Client: I have a 68-residue minibinder against a polymorphic toxin type 46 domain-containing protein from Pseudomonadota.

Target sequence: MAGATFAALGTGNIGKLDINFQQRLITERKGLATSFYQESGYSIEATADHLKGIDFKAPVDVVTLNPGTDLIQFQIPEAPMGNYFALPGTPGNTLGFYTSGRVATNYVTTSDVKALRSTAASTIDHWSMKSYDWKIDAPGGGMQFFTTSKSFRGN

Starting binder: ESLLEKFPRKMAVFFQKEAQKDPSLSAKELAERFIAANASNKKFAELVEALEKDLKEKGAAFFHSYYR

Predicted complex (target, then binder):
Amino acid sequence: MAGATFAALGTGNIGKLDINFQQRLITERKGLATSFYQESGYSIEATADHLKGIDFKAPVDVVTLNPGTDLIQFQIPEAPMGNYFALPGTPGNTLGFYTSGRVATNYVTTSDVKALRSTAASTIDHWSMKSYDWKIDAPGGGMQFFTTSKSFRGN
Amino acid sequence: ESLLEKFPRKMAVFFQKEAQKDPSLSAKELAERFIAANASNKKFAELVEALEKDLKEKGAAFFHSYYR
């Protein structure tokens, strides 16, 4: 059992140590992401908004995507190329966004691209509209890459 | 496609276009701009009114998904 050595400690102490370790990882991951967004030109408030889309219980790191790396983006056809990408084969319903009307668009990097890699957070949005019952069920768990780089060509 | 499907798509397109012009804009500011841009749009008038009410009462809590 992967946790057997730490599970052999007293239950109260194991739970407390596990929570403190997770909180330190979360703090470090938030700091890394915050710096990346702010260095990309985002305000404090816009950065806070983007952080809501990341599951900080999972790893966050900065990676360099080599030229020729295949990515996809689930785009609304009328929208410009956004800043969030995924690996080919990633299900769109794991990326924490409203999927209606989106299609997967292929892109290829044309140079080294520095990106923030993370796991998308789940989102459930129950907008109370007087005349309508509107819900967004946007599960997370998928791997996502954020970059403001323009070094892409379409497919 | 229903108005409840069209409206979030319209908002997401707006958010992505405006955020690319000015990445300093918060989700709250983007939502306010979207409401203003659609203030005369009779097709979505009830949805715009509901969105404006929700923004005032509940804040910008779920708008981050519209950046994507």

How does it sit?

Consultant: The binder's first helix runs along the target's Trp134, Tyr98 and the loop from Ile76 to Pro80. The turn that follows and the start of the second helix meet target residues between Gly41 and Asp49. The third helix rests against the target's Trp127 and Met129, while the fourth helix and terminal Arg68 reach its Lys52, Tyr84 and Phe97. All the structures and binding outcomes here are predicted from models of the complex, not measured.

Client: What happens in the first round, with glutamate 5 to aspartate and leucine 51 to aspartate?

Consultant: The pair is expected to hurt. Binder Asp5 gains a hydrogen bond to the target's Tyr98. In the third helix, Leu51 lies against the target's Trp127, whereas Asp51 turns to Met129 and Lys130, bonding to the latter's backbone. Losing greasy cover for the tryptophan may be the cost, though the two mutations cannot be separated.

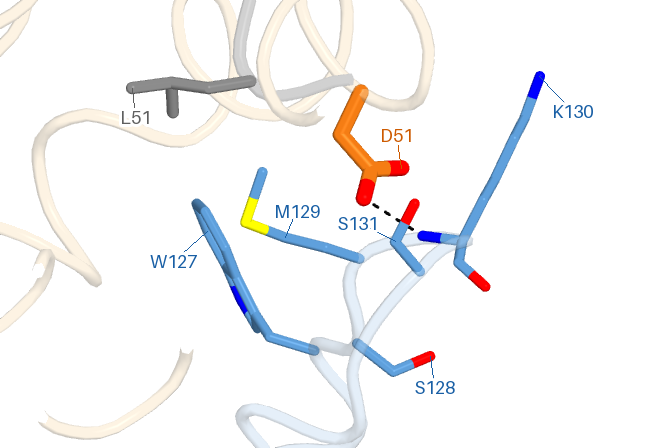
Leucine 51 to aspartate near the target's Trp127, Met129 and Lys130, with the old side chain gray, the new one orange and target residues blue. Dashes in these pictures mark polar contacts in a single prediction; a bond that most other predictions lack is treated as absent in the text.

Client: And arginine 68 to methionine?

Consultant: The modelled interface deteriorates. Methionine keeps contact with the target's Tyr84, but gives up Phe97 and arginine's hydrogen bonds to Gln144 and the Gly53 backbone. This site probably wants hydrogen-bond donors, which methionine's side chain lacks.

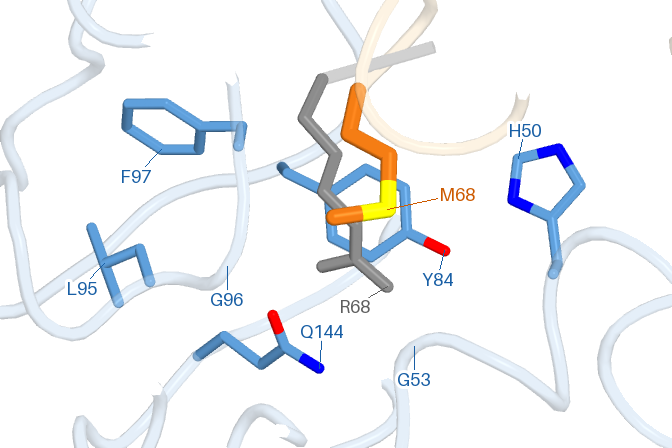
Arginine 68 to methionine among the target's Gly53, Tyr84, Phe97 and Gln144.

Client: What about proline 8 to isoleucine with alanine 50 to phenylalanine?

Consultant: Together they are expected to help, and this design becomes the current lead. In the third helix, Ala50 reaches only the target's Met129, while Phe50 also covers Trp127 and Ser128. Position 8 shifts from the target's Tyr98 and Trp134 to Trp127. Burying more hydrophobic surface and removing a proline from the first helix could both contribute.

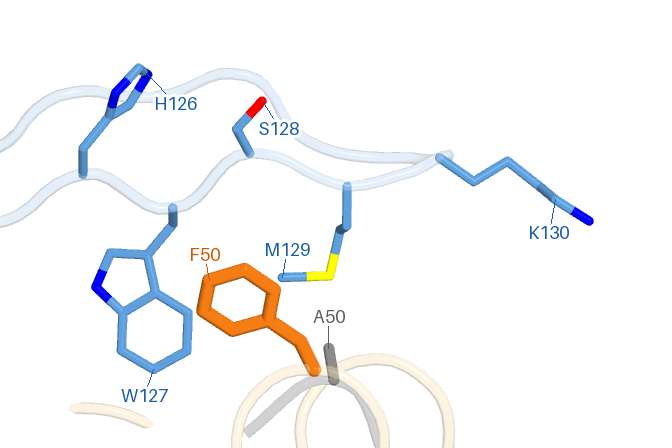
Alanine 50 to phenylalanine beside the target's Trp127, Ser128 and Met129.

Client: On that design, how does tyrosine 67 to serine fare?

Consultant: The modelled interface holds steady, so the current lead stays. In the fourth helix, tyrosine leans on the target's Asp49 and His50, while serine only grazes His50. Binder His64 picks up Asp49, which may compensate.

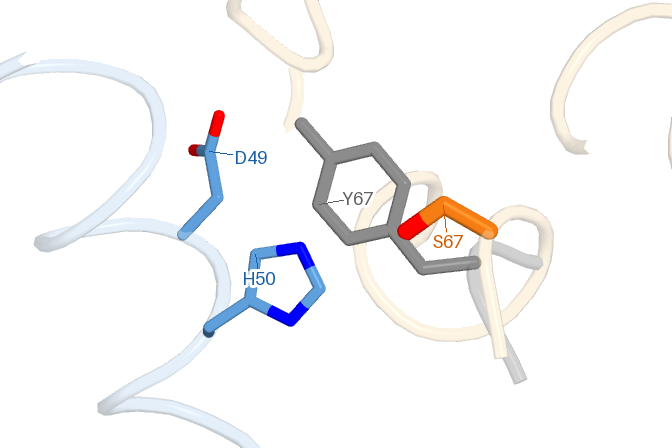
Tyrosine 67 to serine next to the target's Asp49 and His50.

Client: Suppose we change glutamate 5 to tyrosine.

Consultant: That is expected to hurt, and it is dropped. Both side chains touch the target's Tyr98 and Trp134, but the hydrogen bond moves from the former to the latter. Farther off, binder Gln20 trades contact with the target's Pro80 for a bond to Lys150. These exchanges offer no clear explanation.

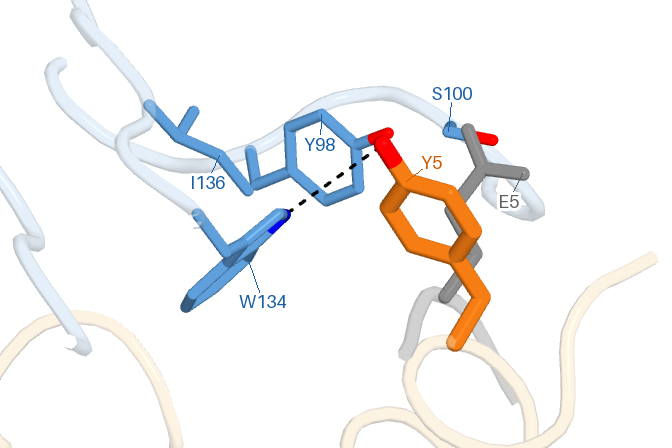
Glutamate 5 to tyrosine by the target's Tyr98 and Trp134.

Client: How about alanine 27 to serine plus histidine 64 to glutamine?

Consultant: Little change is expected, and neither is kept. Ser27, at the start of the second helix, adds a hydrogen bond to the target's Asp49. Gln64 also moves to Asp49, abandoning histidine's contact with the target's Lys52 and bond to Thr123. Gains and losses may simply cancel.

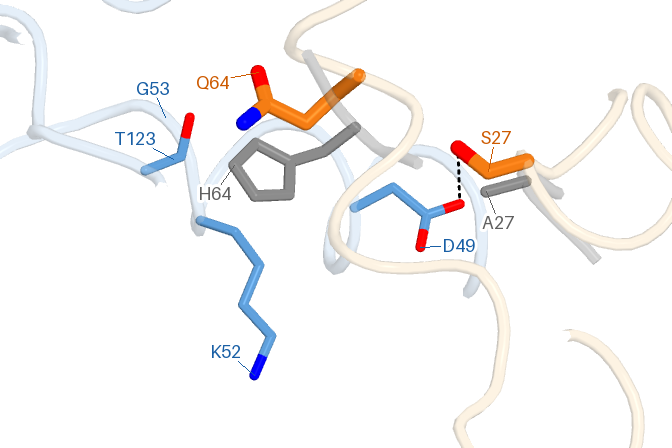
Histidine 64 to glutamine and alanine 27 to serine, with the target's Asp49, Lys52 and Thr123.

Client: What does glutamine 16 to phenylalanine do?

Consultant: The modelled interface improves, and Phe16 joins the current lead. From the first helix, glutamine hardly reaches the target's loop, whereas the ring settles against Ile76, Ala79, Pro80 and Gly82. That surface is largely nonpolar, so a broad hydrophobic side chain plausibly fills it and shields it from water.

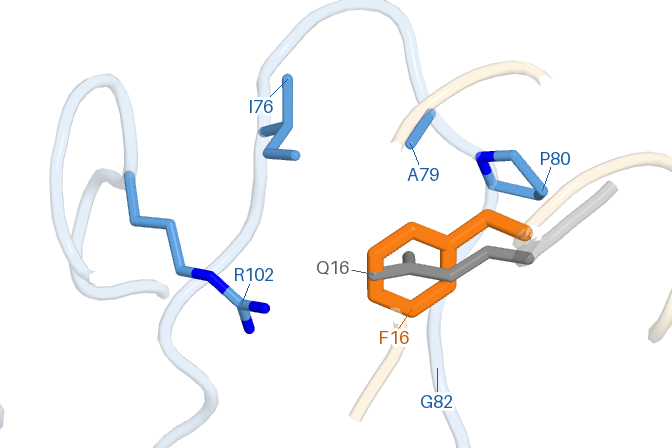
Glutamine 16 to phenylalanine at the target's Ile76, Ala79, Pro80 and Gly82.

Client: And arginine 9 to histidine, in the same helix?

Consultant: It is expected to be neutral, so Arg9 stays. Arginine lies along the target's Ile76 and forms a salt bridge with Glu78; histidine retains just a hydrogen bond to Glu78. The charge pair apparently adds little, perhaps because water competes for it.

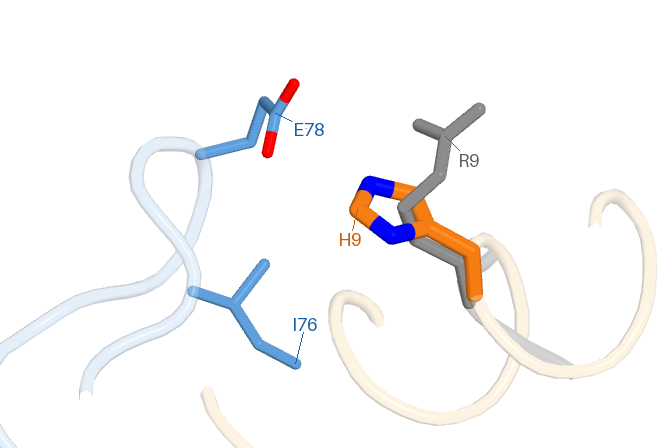
Arginine 9 to histidine facing the target's Ile76 and Glu78.

Client: What if phenylalanine 50 to glycine comes with arginine 68 to tryptophan?

Consultant: The modelled interface deteriorates, and both are discarded. Gly50 leaves the target's Trp127 and Ser128 and scarcely meets Met129. Trp68 fits against the target's Gln73, Tyr84 and Phe97, but loses arginine's hydrogen bonds, including those to the Gly53, Leu95 and Gly96 backbones. Either loss could be responsible.

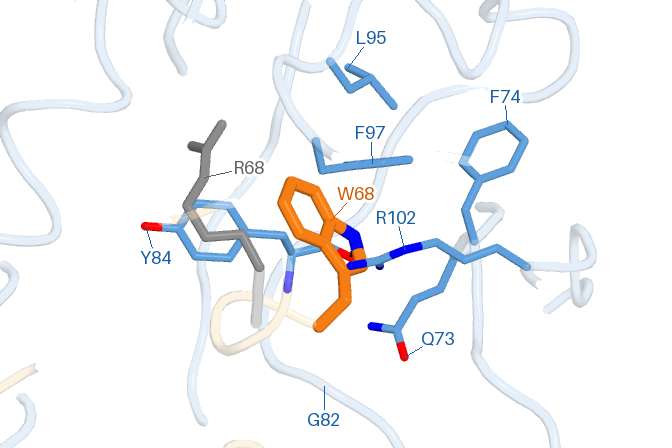
Arginine 68 to tryptophan amid the target's Gln73, Tyr84, Leu95 and Phe97.

Client: How does aspartate 54 to asparagine turn out?

Consultant: This mutation is expected to help and enters the current lead. Asp54, in the third helix, sits close to the target's Asp125, another negative charge. Neutral asparagine has nearly the same shape and rests on the target's Trp127, while binder Lys58 now forms a salt bridge with Asp125. Relief of charge repulsion is the likely reason.

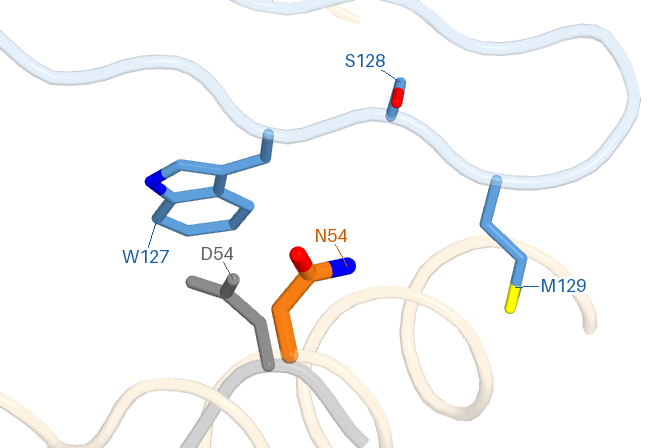
Aspartate 54 to asparagine near the target's Trp127, Ser128 and Met129.

Client: And proline 23 to glutamate?

Consultant: Here the modelled interface deteriorates, so proline remains. Sitting in the loop after the first helix, it touches the target's Gly41 and Tyr42; glutamate keeps only Tyr42. Proline's rigid ring may both fit this surface and hold the turn in shape.

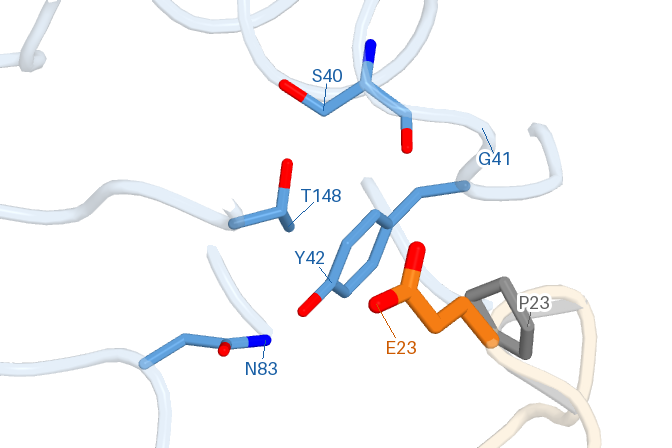
Proline 23 to glutamate beside the target's Gly41 and Tyr42.

Client: What comes of serine 65 to leucine?

Consultant: The modelled interface is essentially unchanged, and the current lead stands. Both residues make a backbone-to-backbone hydrogen bond from the fourth helix to the target's Tyr98 and touch Thr123. Leucine adds packing with Tyr98 and Ala138, but the loss of binder Lys58's salt bridge to the target's Asp125 may offset that.

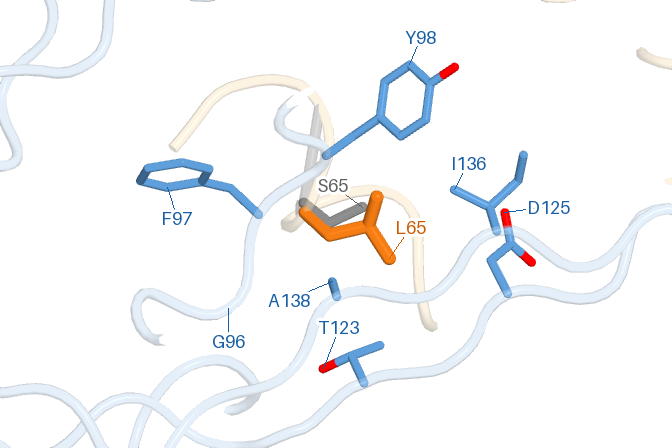
Serine 65 to leucine among the target's Tyr98, Thr123 and Ala138.

Client: Consider isoleucine 8 to proline together with serine 65 to glutamine.

Consultant: That combination is expected to hurt and is set aside. Pro8 touches the target's Tyr98 and Trp134, as Ile8 now does. Gln65 keeps the backbone bond but exchanges the target's Thr123 for Phe97, and binder Arg9 loses its salt bridge. Proline may strain the first helix, although glutamine could share the blame.

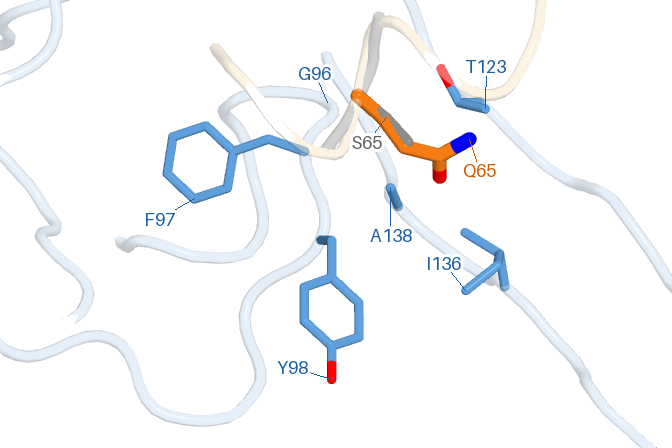
Serine 65 to glutamine by the target's Phe97, Tyr98 and Thr123.

Client: What about alanine 12 to glycine?

Consultant: The modelled interface deteriorates, leaving Ala12 in place. Both residues merely brush the target's Ile76, so direct contact explains little. Glycine's flexibility may loosen the first helix; elsewhere, binder Asn54 and Phe63 slip off the target's Trp127.

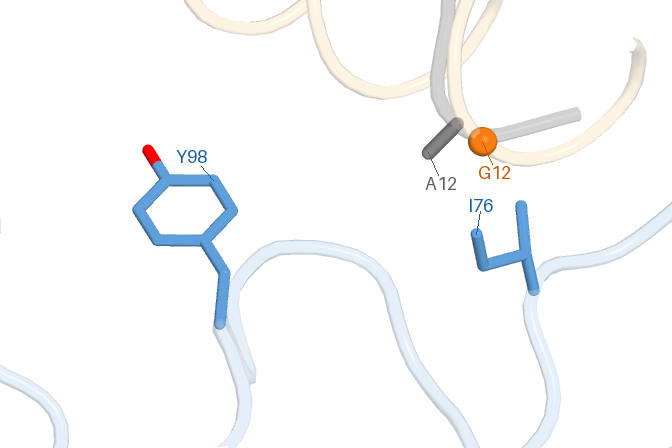
Alanine 12 to glycine near the target's Ile76 and Tyr98.

Client: And phenylalanine 16 to asparagine?

Consultant: It is expected to hurt badly, so phenylalanine stays. The ring spans the target's Ile76, Ala79, Pro80, Gly82 and Arg102, while asparagine reaches only Pro80. Like the original glutamine, this polar side chain leaves most of the patch uncovered, which supports a need for hydrophobic bulk.

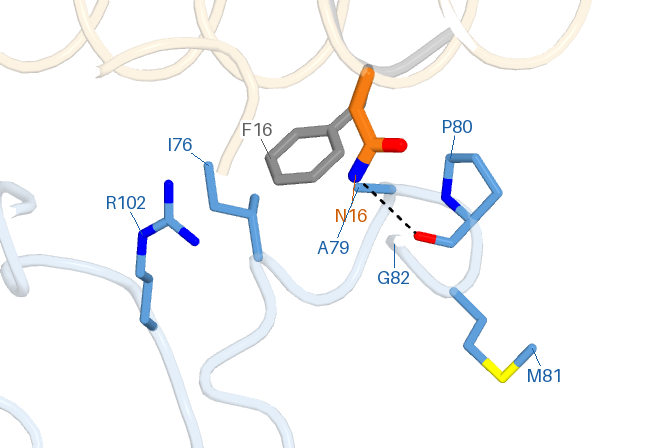
Phenylalanine 16 to asparagine at the target's Ile76, Ala79, Pro80, Gly82 and Arg102.

Client: How does phenylalanine 50 to leucine compare?

Consultant: The modelled interface is about as good, and the current lead is retained. Leucine still covers the target's Trp127, Ser128, Met129 and Tyr132, missing only Trp134. A sizeable hydrophobic side chain seems sufficient here, aromatic or not.

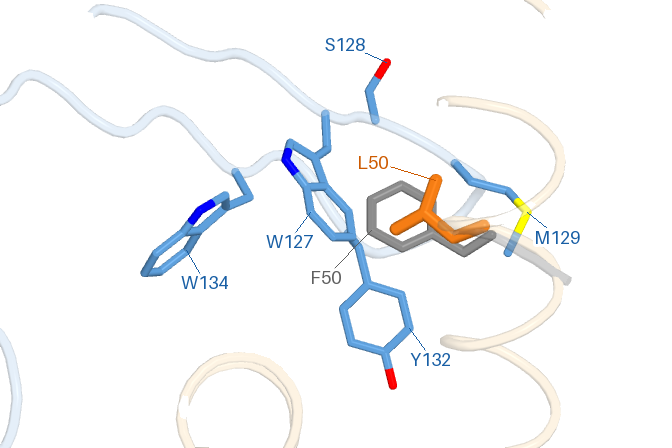
Phenylalanine 50 to leucine against the target's Trp127, Met129, Tyr132 and Trp134.

Client: What happens with arginine 9 to asparagine?

Consultant: It is expected to make little difference, and it is not adopted. Asparagine loses the salt bridge to the target's Glu78 and only skims Ile76. As with histidine, this suggests the position contributes little.

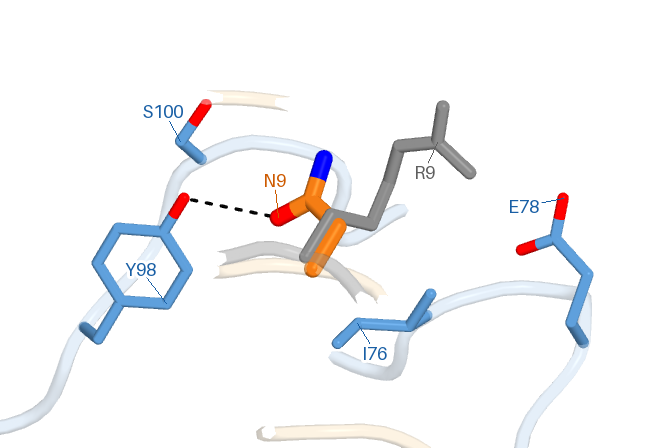
Arginine 9 to asparagine near the target's Ile76 and Glu78.

Client: And isoleucine 8 to arginine?

Consultant: The modelled interface neither improves nor deteriorates, so Ile8 remains. Arginine preserves contact with the target's Tyr98 and Trp134 and adds a hydrogen bond to the Lys135 backbone. Its long carbon stem can probably stand in for isoleucine.

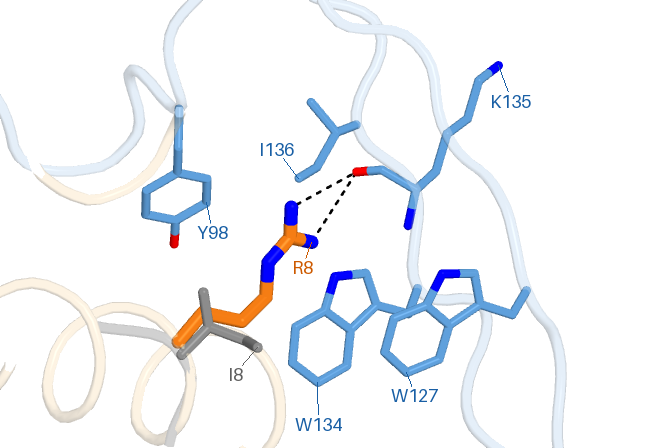
Isoleucine 8 to arginine by the target's Tyr98, Trp134 and Lys135.

Client: Which design comes out best overall?

Consultant: The one carrying proline 8 to isoleucine, glutamine 16 to phenylalanine, alanine 50 to phenylalanine and aspartate 54 to asparagine. Its modelled interface is much improved over the start and is predicted with confidence.

Final binder: ESLLEKFIRKMAVFFFKEAQKDPSLSAKELAERFIAANASNKKFAELVEFLEKNLKEKGAAFFHSYYR

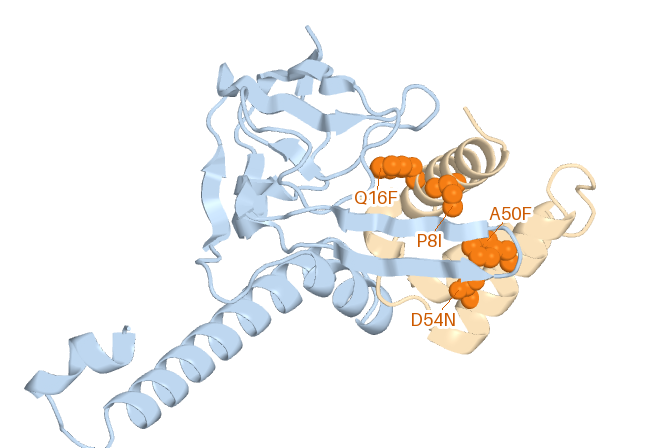
The whole final complex, with the target pale blue, the binder pale orange and side chains that differ from the start as orange spheres.

Client: So what does this target want from a binder?

Consultant: The predictions favor hydrophobic cover on two patches. The clearest case is phenylalanine at binder position 16, against the target's loop from Ile76 to Gly82. The other is phenylalanine or leucine at 50, over the target's Trp127, Met129 and Tyr132, though the evidence for bulk there comes from paired mutations. Near the target's Asp125, they favor neutral asparagine at binder position 54, with Lys58 supplying an opposite charge. They also favor keeping the binder's Arg68 for its hydrogen bonds, Pro23 in the turn and Ala12 in the first helix.

Binder positions 9 and 67 look tolerant, position 8 accepts isoleucine or arginine, and 65 serine or leucine. The predictions argue against polar amides at 16, aspartate at 54, tyrosine at 5, glycine at 12, glutamate at 23 and methionine at 68. Proline at 8, glycine at 50 and aspartate at 51 are suspect too, but their effects are not isolated.